# Fitting an antibody to a DUF6265 domain

A surface that mixes greasy side chains with charged ones poses a chemical problem: a binder must cover the first kind without stranding the second away from water or a partner. The target here, a DUF6265 domain-containing protein from Bacteroidota, presents such a mixture across its strands and loops. All structures and binding effects described are computed, and none has been measured.

Target sequence: MEVSKTTENFDWLLGNWKRNNEEAGKETFEVWEKTSNSEYIGLGFTMQNGDTIKQEKIKLIKLNGKWDMEVKVPEEAESIIFKMSEFDKNEFTCVNEVLDFPNKIKYWRNGDKINALVSGGDMEIPFEFEKIIEK

Starting antibody Fv: VH: EVKLVESGGGLVQPGGSLRLSCATSGFNVDDFHMAWVRQPPGKALEWLAFILSLFFDDTTDYSASVKGRFTISRDNSQSILYLQMNTLRAEDSATYYCARTEPNQPYFAYWGQGTLVTVSA VL: QVLMTQTPLSLPVSLGDQASISCRSSQSLVNSDGRIFLEWYLQKPGQSPKLLIYKMSNRASGVPDRFSGSGSGTDFTLKISRVEAEDLGVYYCFQSSYLPYTFGGGTKLEIK

Residues are numbered sequentially along each chain, not by an antibody convention. Each round is compared with the baseline, the best design up to that point.

## The light-chain edge and CDR-H2

Round 1 combines light-chain N31D and S97H, and the call is weaker predicted binding. Asn31 in CDR-L1 rests against target Gly121, while Ser97 in CDR-L3 only grazes target Asp122. Placing a new negative charge near this acidic loop may be costly, but the variant has no reliable pose to show which swap matters.

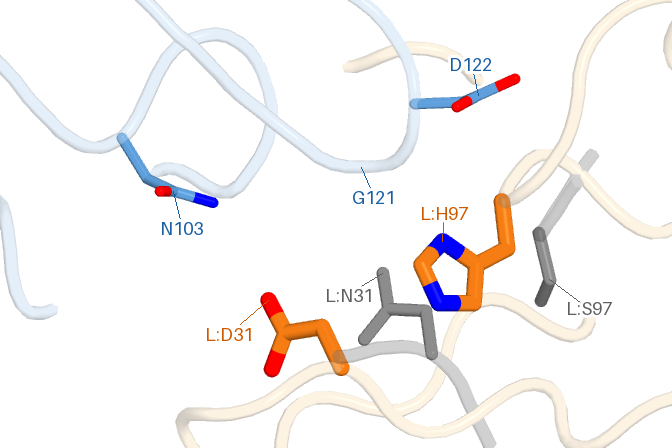
Light-chain N31D and S97H beside target Asn103, Gly121 and Asp122, with old side chains gray, new ones orange and target residues blue. In every panel, a dashed line is a polar contact in that particular model; the text goes by what most predictions agree on, which may be fewer bonds.

If heavy-chain F55S and light-chain F37L are made in round 2, binding is likely to be far poorer. Phe55 in CDR-H2 lies against target Glu56 and Val71, with a backbone hydrogen bond to target Lys54. Phe37 in CDR-L1 covers target Asp100. Removing both rings may sacrifice too much packing, though the variant cannot be placed confidently.

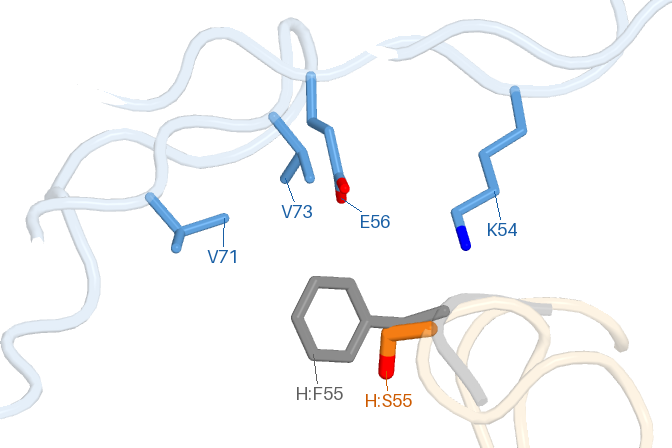
Heavy-chain F55S laid onto the earlier pose, near target Lys54, Glu56, Val71 and Val73.

## The hydrophobic patch and its borders

A first look at round 3, heavy-chain H33Y with N104Y, suggests improved predicted binding. Tyr33 in CDR-H1 meets target Phe101 as histidine did. Tyr104 in CDR-H3 keeps asparagine's contact with target Leu99 and its backbone pairing with Phe101, then adds packing on Ile80 and pairing with Asp100. Heavy-chain Phe55 also reaches target Ile80 and Phe82. Fuller coverage of the hydrophobic patch plausibly explains the gain, and both swaps enter the baseline.

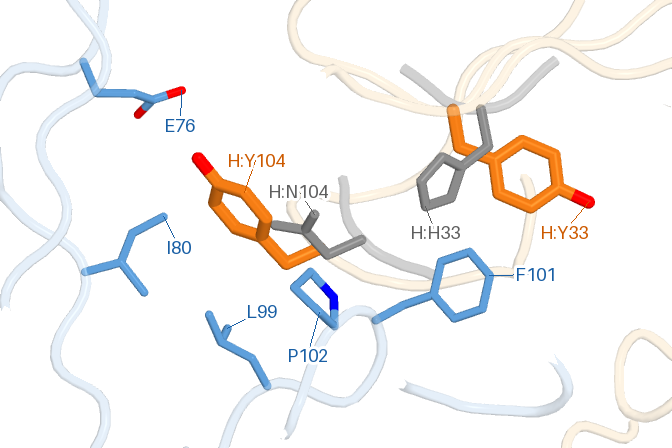
Heavy-chain H33Y and N104Y with target Ile80, Leu99, Phe101 and Pro102.

For round 4, light-chain F37W with L99G, the predicted verdict is worse. Trp37 still covers target Asp100, hydrogen-bonds to it and reaches Gly121. Gly99 in CDR-L3 preserves the backbone bond to target Asp122. However, heavy-chain Gln105 loses its hold on target Asp100, so the larger ring may merely replace an existing partner. The glycine could also loosen its loop.

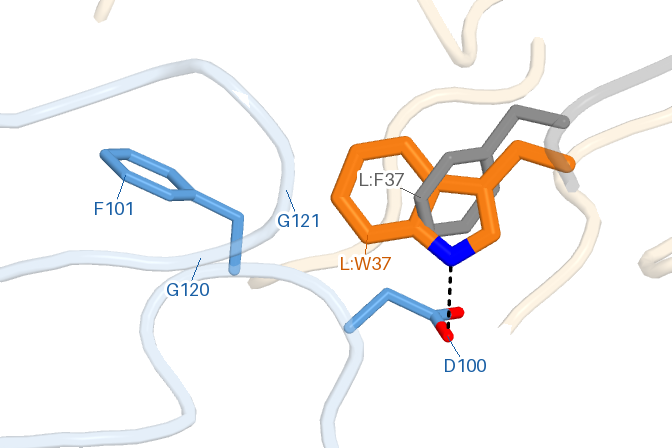
Light-chain F37W beside target Asp100, Phe101, Gly120 and Gly121.

With heavy-chain F55I and Q105F in round 5, binding is expected to be much weaker. In the baseline, Phe55 contacts target Val71, Ile80, Phe82 and Pro102, and Gln105 in CDR-H3 hydrogen-bonds to target Asp100. Phenylalanine cannot supply that side-chain bond, and isoleucine has a different shape from the ring it replaces. No dependable pose emerges to separate these effects.

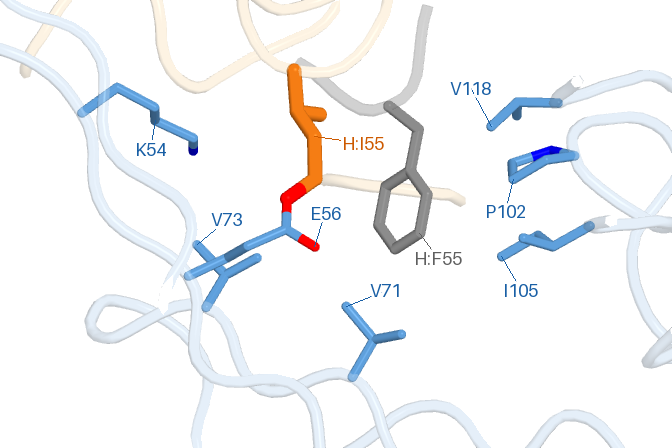
Heavy-chain F55I near target Lys54, Glu56, Val71 and Pro102.

Round 6 tries heavy-chain F55S alone, which appears to help predicted binding greatly. Serine gives up the ring's hydrophobic contacts and hydrogen-bonds to target Glu56. The pose shifts: heavy-chain Asp31 forms a salt bridge with target Lys54, and heavy-chain Leu54 gains contact with target Lys26 and Ile53. A small polar residue probably lets the antibody settle more comfortably, and Ser55 joins the baseline. Round 2 included the same swap, but with light-chain F37L and without the new tyrosines, so context evidently matters.

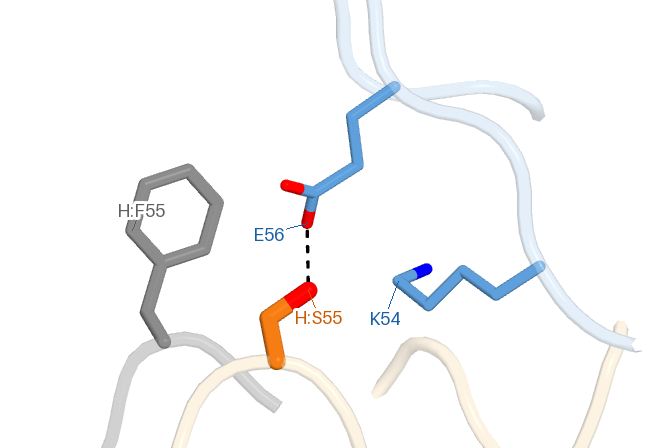
Heavy-chain F55S beside target Lys54 and Glu56, with the old binder laid onto the new pose.

## CDR-H3 and the polar rim

The call on heavy-chain Y104H in round 7 is far weaker predicted binding. Tyr104 now spans target Ile80, Phe82, Leu99, Phe101 and Pro102. Histidine gains a hydrogen bond to target Glu76, but its packing shrinks to Ile80 and Leu99 and the backbone pairing with Asp100 disappears. Heavy-chain Ser55 also loses its bond to target Glu56. This lone swap suggests that a smaller, more polar ring fills the patch poorly.

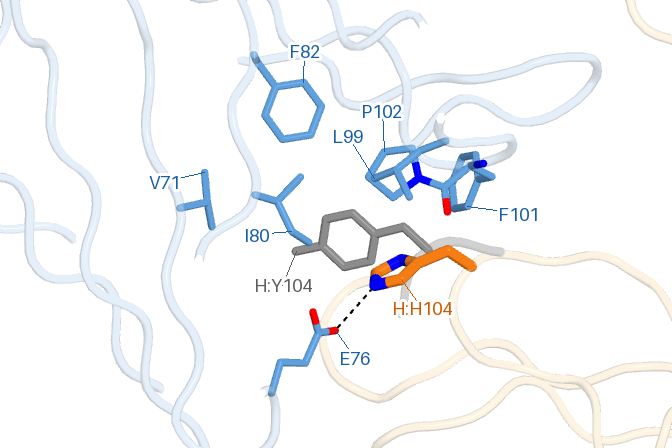
Heavy-chain Y104H among target Glu76, Ile80, Phe82, Leu99 and Phe101.

If round 8's heavy-chain D31I and light-chain F37L are made, binding is likely to suffer. Asp31 in CDR-H1 sits near the like-charged target Glu75, but it also pairs with Lys54 and touches Pro74. Isoleucine removes the repulsion along with both useful contacts, and only brushes target Glu75 and Glu76. Leu37 still meets target Asp100, though the smaller side chain may share the blame.

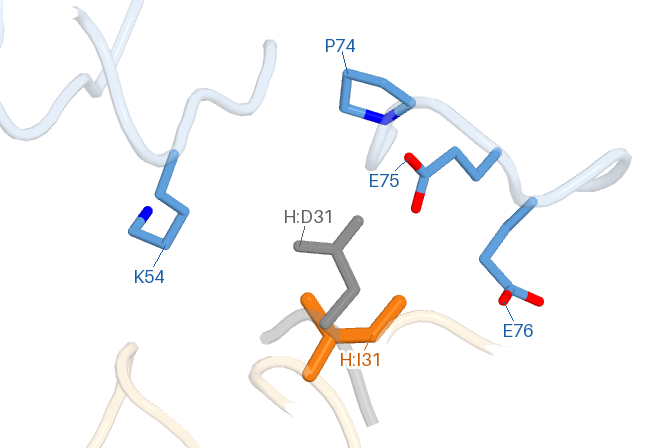
Heavy-chain D31I near target Lys54, Pro74, Glu75 and Glu76.

Round 9, heavy-chain Y104F with light-chain L99F, looks very damaging to predicted binding. Phe104 retains the backbone pairing and most of tyrosine's packing, missing only target Phe82. Light-chain Leu99 had skimmed target Met123, whereas Phe99 finds no steady partner. These modest changes do not explain so large a drop, and the missing hydroxyl cannot be singled out.

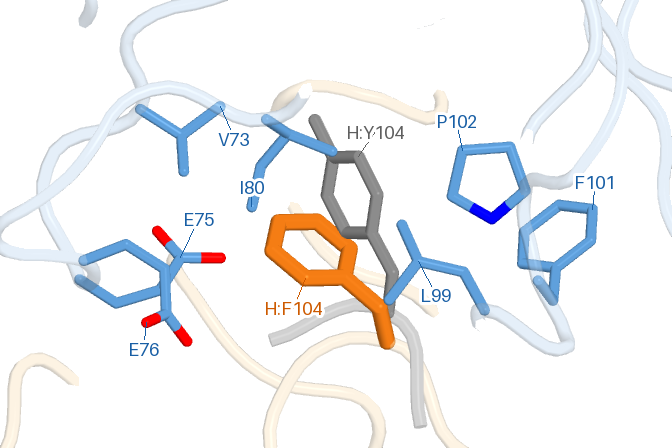
Heavy-chain Y104F with target Ile80, Leu99, Phe101 and Pro102.

For heavy-chain D57G with light-chain D33R in round 10, the predicted verdict is far worse. Asp57 in CDR-H2 forms a salt bridge with target Arg19. Asp33 in CDR-L1 hydrogen-bonds to target Asn103 and the Gly121 backbone. Glycine deletes one carboxylate, and arginine replaces the other with a long hydrogen-bond donor. Both polar anchors are probably lost, although the pose is too uncertain to tell.

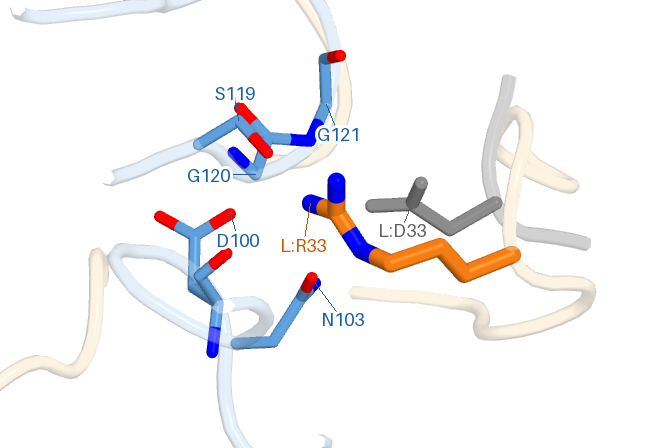
Light-chain D33R laid onto the earlier pose, near target Asp100, Asn103 and Gly121.

When round 11 pairs heavy-chain Y104H with light-chain S32K, binding is expected to be much poorer. His104 again bonds to target Glu76 and loses packing on Phe82 and Phe101. In CDR-L1, Ser32 had hydrogen-bonded to target Asp122 and the Gly121 backbone. Lysine only leans on Gly121, forming no salt bridge despite the nearby acid. Round 7 suggests that the histidine alone could account for the loss.

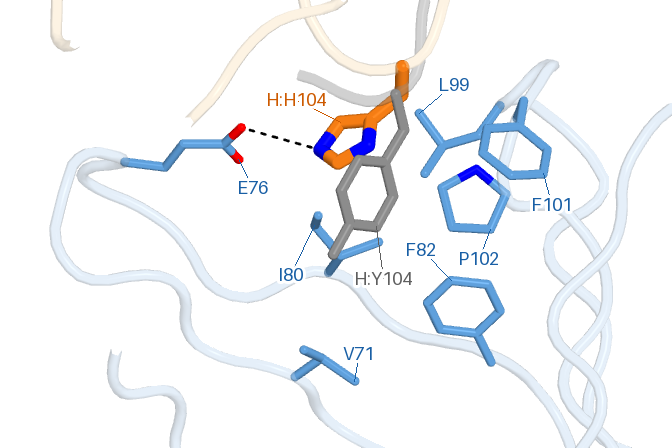
Heavy-chain Y104H with target Glu76, Ile80, Phe82, Leu99 and Pro102.

On first inspection, heavy-chain T59M with Y104T in round 12 sharply reduces predicted binding. In CDR-H2, Met59 reaches target Met123, where threonine had only grazed Ile125. Thr104, however, keeps just the contact with target Leu99 and loses the backbone pairing. The new packing at the edge probably cannot repay an uncovered central patch.

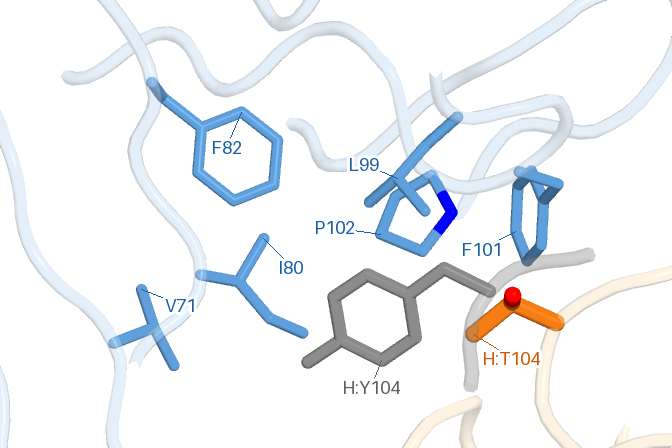
Heavy-chain Y104T near target Ile80, Phe82, Leu99, Phe101 and Pro102.

## CDR-H2 and its neighbors

The call on round 13, heavy-chain L54I, is essentially no difference in predicted binding, so the baseline keeps leucine. Isoleucine still lies against target Ile53 and Lys54 but no longer reaches Lys26. The salt bridge from heavy-chain Asp31 to target Lys54 also lapses. Either branched shape seems adequate here, and that bridge appears dispensable.

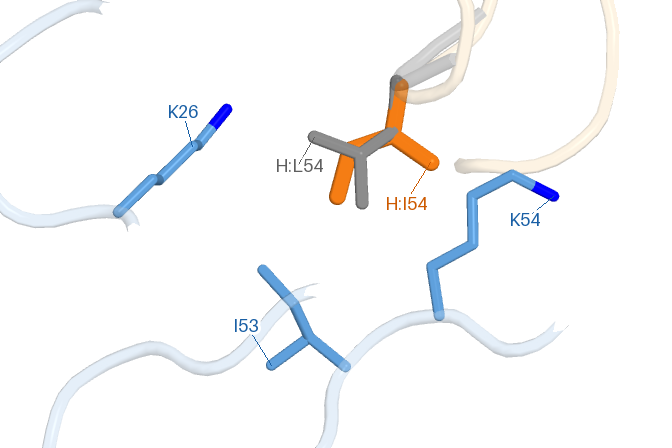
Heavy-chain L54I beside target Lys26, Ile53 and Lys54.

If heavy-chain Y33K accompanies L54I, as in round 14, binding is likely to be far weaker. Tyr33 packs against target Phe101 and hydrogen-bonds to its backbone, and the variant has no trustworthy pose. Since L54I alone changes little, lysine is the likely cause. A flexible, charged chain is a poor substitute for a ring beside this hydrophobic residue.

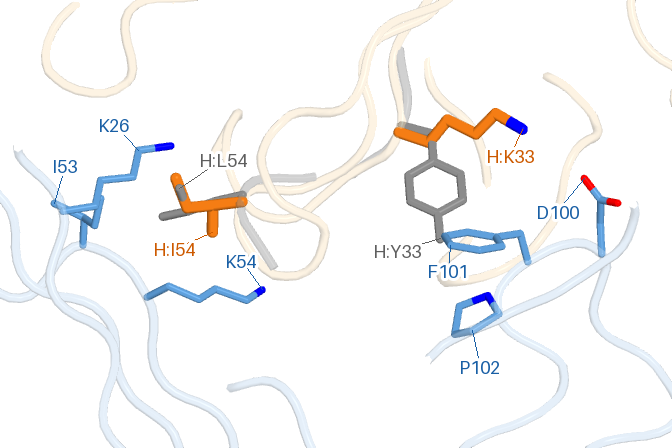
Heavy-chain Y33K and L54I with target Lys26, Ile53, Lys54 and Phe101.

Round 15, heavy-chain F56Y with T59L, seems to hurt predicted binding badly. Tyr56 keeps phenylalanine's contacts with target Phe101, Pro102, Val118 and Ile125, and Leu59 packs more fully on Ile125. Elsewhere, heavy-chain Ser55 loses its bond to target Glu56, and heavy-chain Tyr104 slips off target Phe82. An unpaired hydroxyl or extra bulk might disturb the fit, but the contacts leave the cause unclear.

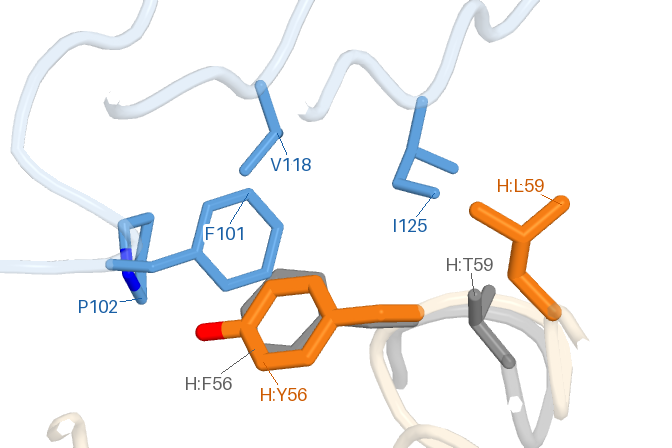
Heavy-chain F56Y and T59L against target Phe101, Pro102, Val118 and Ile125.

## Around the target's Asp100 loop

For round 16, heavy-chain P106L with light-chain R35Q, the predicted verdict is better. Pro106 in CDR-H3 only rested on target Asp100. Leucine, which unlike proline has a backbone NH, forms a backbone hydrogen bond to Asp100 and extends its packing to Phe101 and Met123. In CDR-L1, Gln35 keeps arginine's bond to the target Leu99 backbone but gives up contacts with Asn96, Glu97 and Asn103. Heavy-chain Gln105 gains a bond to the target Asp100 backbone. A closer fit around this loop may explain the gain, which belongs to the pair, and both swaps are kept.

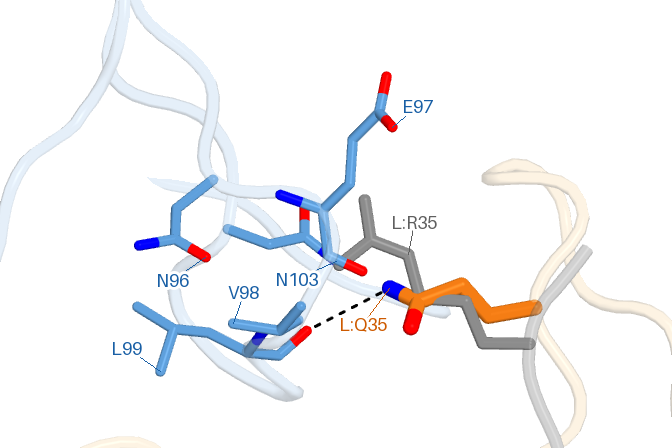
Light-chain R35Q beside target Asn96, Glu97, Val98, Leu99 and Asn103.

## The assembled interface

The best design carries heavy-chain H33Y, F55S, N104Y and P106L with light-chain R35Q. Its modelled interface is confident, and it is predicted to bind far better than the starting antibody.

Final sequence: VH: EVKLVESGGGLVQPGGSLRLSCATSGFNVDDFYMAWVRQPPGKALEWLAFILSLSFDDTTDYSASVKGRFTISRDNSQSILYLQMNTLRAEDSATYYCARTEPYQLYFAYWGQGTLVTVSA VL: QVLMTQTPLSLPVSLGDQASISCRSSQSLVNSDGQIFLEWYLQKPGQSPKLLIYKMSNRASGVPDRFSGSGSGTDFTLKISRVEAEDLGVYYCFQSSYLPYTFGGGTKLEIK

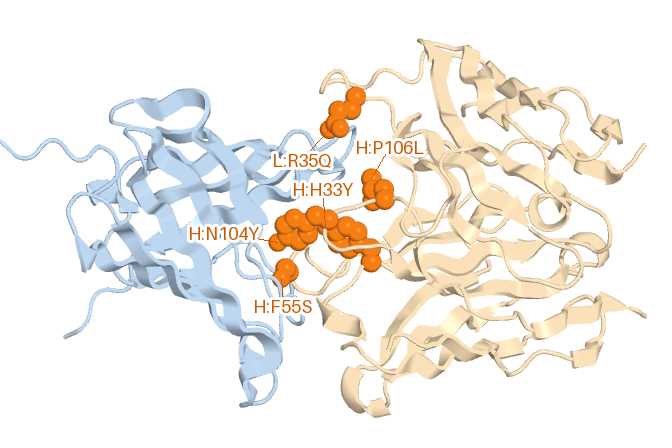
The whole final complex, with the target pale blue, the binder pale orange and side chains that differ from the start as orange spheres.

The predictions favor a binder that surrounds the target loop from Leu99 to Pro102. Heavy-chain Tyr104 covers the adjoining Ile80 and Phe82 while pairing backbone to backbone with that loop. Heavy-chain Tyr33, Phe56 and Leu106 enclose target Phe101, and heavy-chain Gln105 and light-chain Phe37 and Lys55 attend to target Asp100.

On the heavy chain, position 54 accepts leucine or isoleucine, and position 55 favors serine once the tyrosines are present. Its bond to target Glu56 is absent from the final model, so small size may matter more than that bond. At the rim, the favored design retains heavy-chain Asp57 and Asp58 opposite target Arg19 and Lys26, and light-chain Ser32 and Asp33 against the target Gly121 backbone.

The predictions most clearly discourage a smaller, more polar residue at heavy-chain 104 and lysine at heavy-chain 33. Paired swaps also argue, less directly, against removing the rim's aspartates or enlarging heavy-chain 56 and 59 together. New contacts seem to help only when the fit around the central loop survives.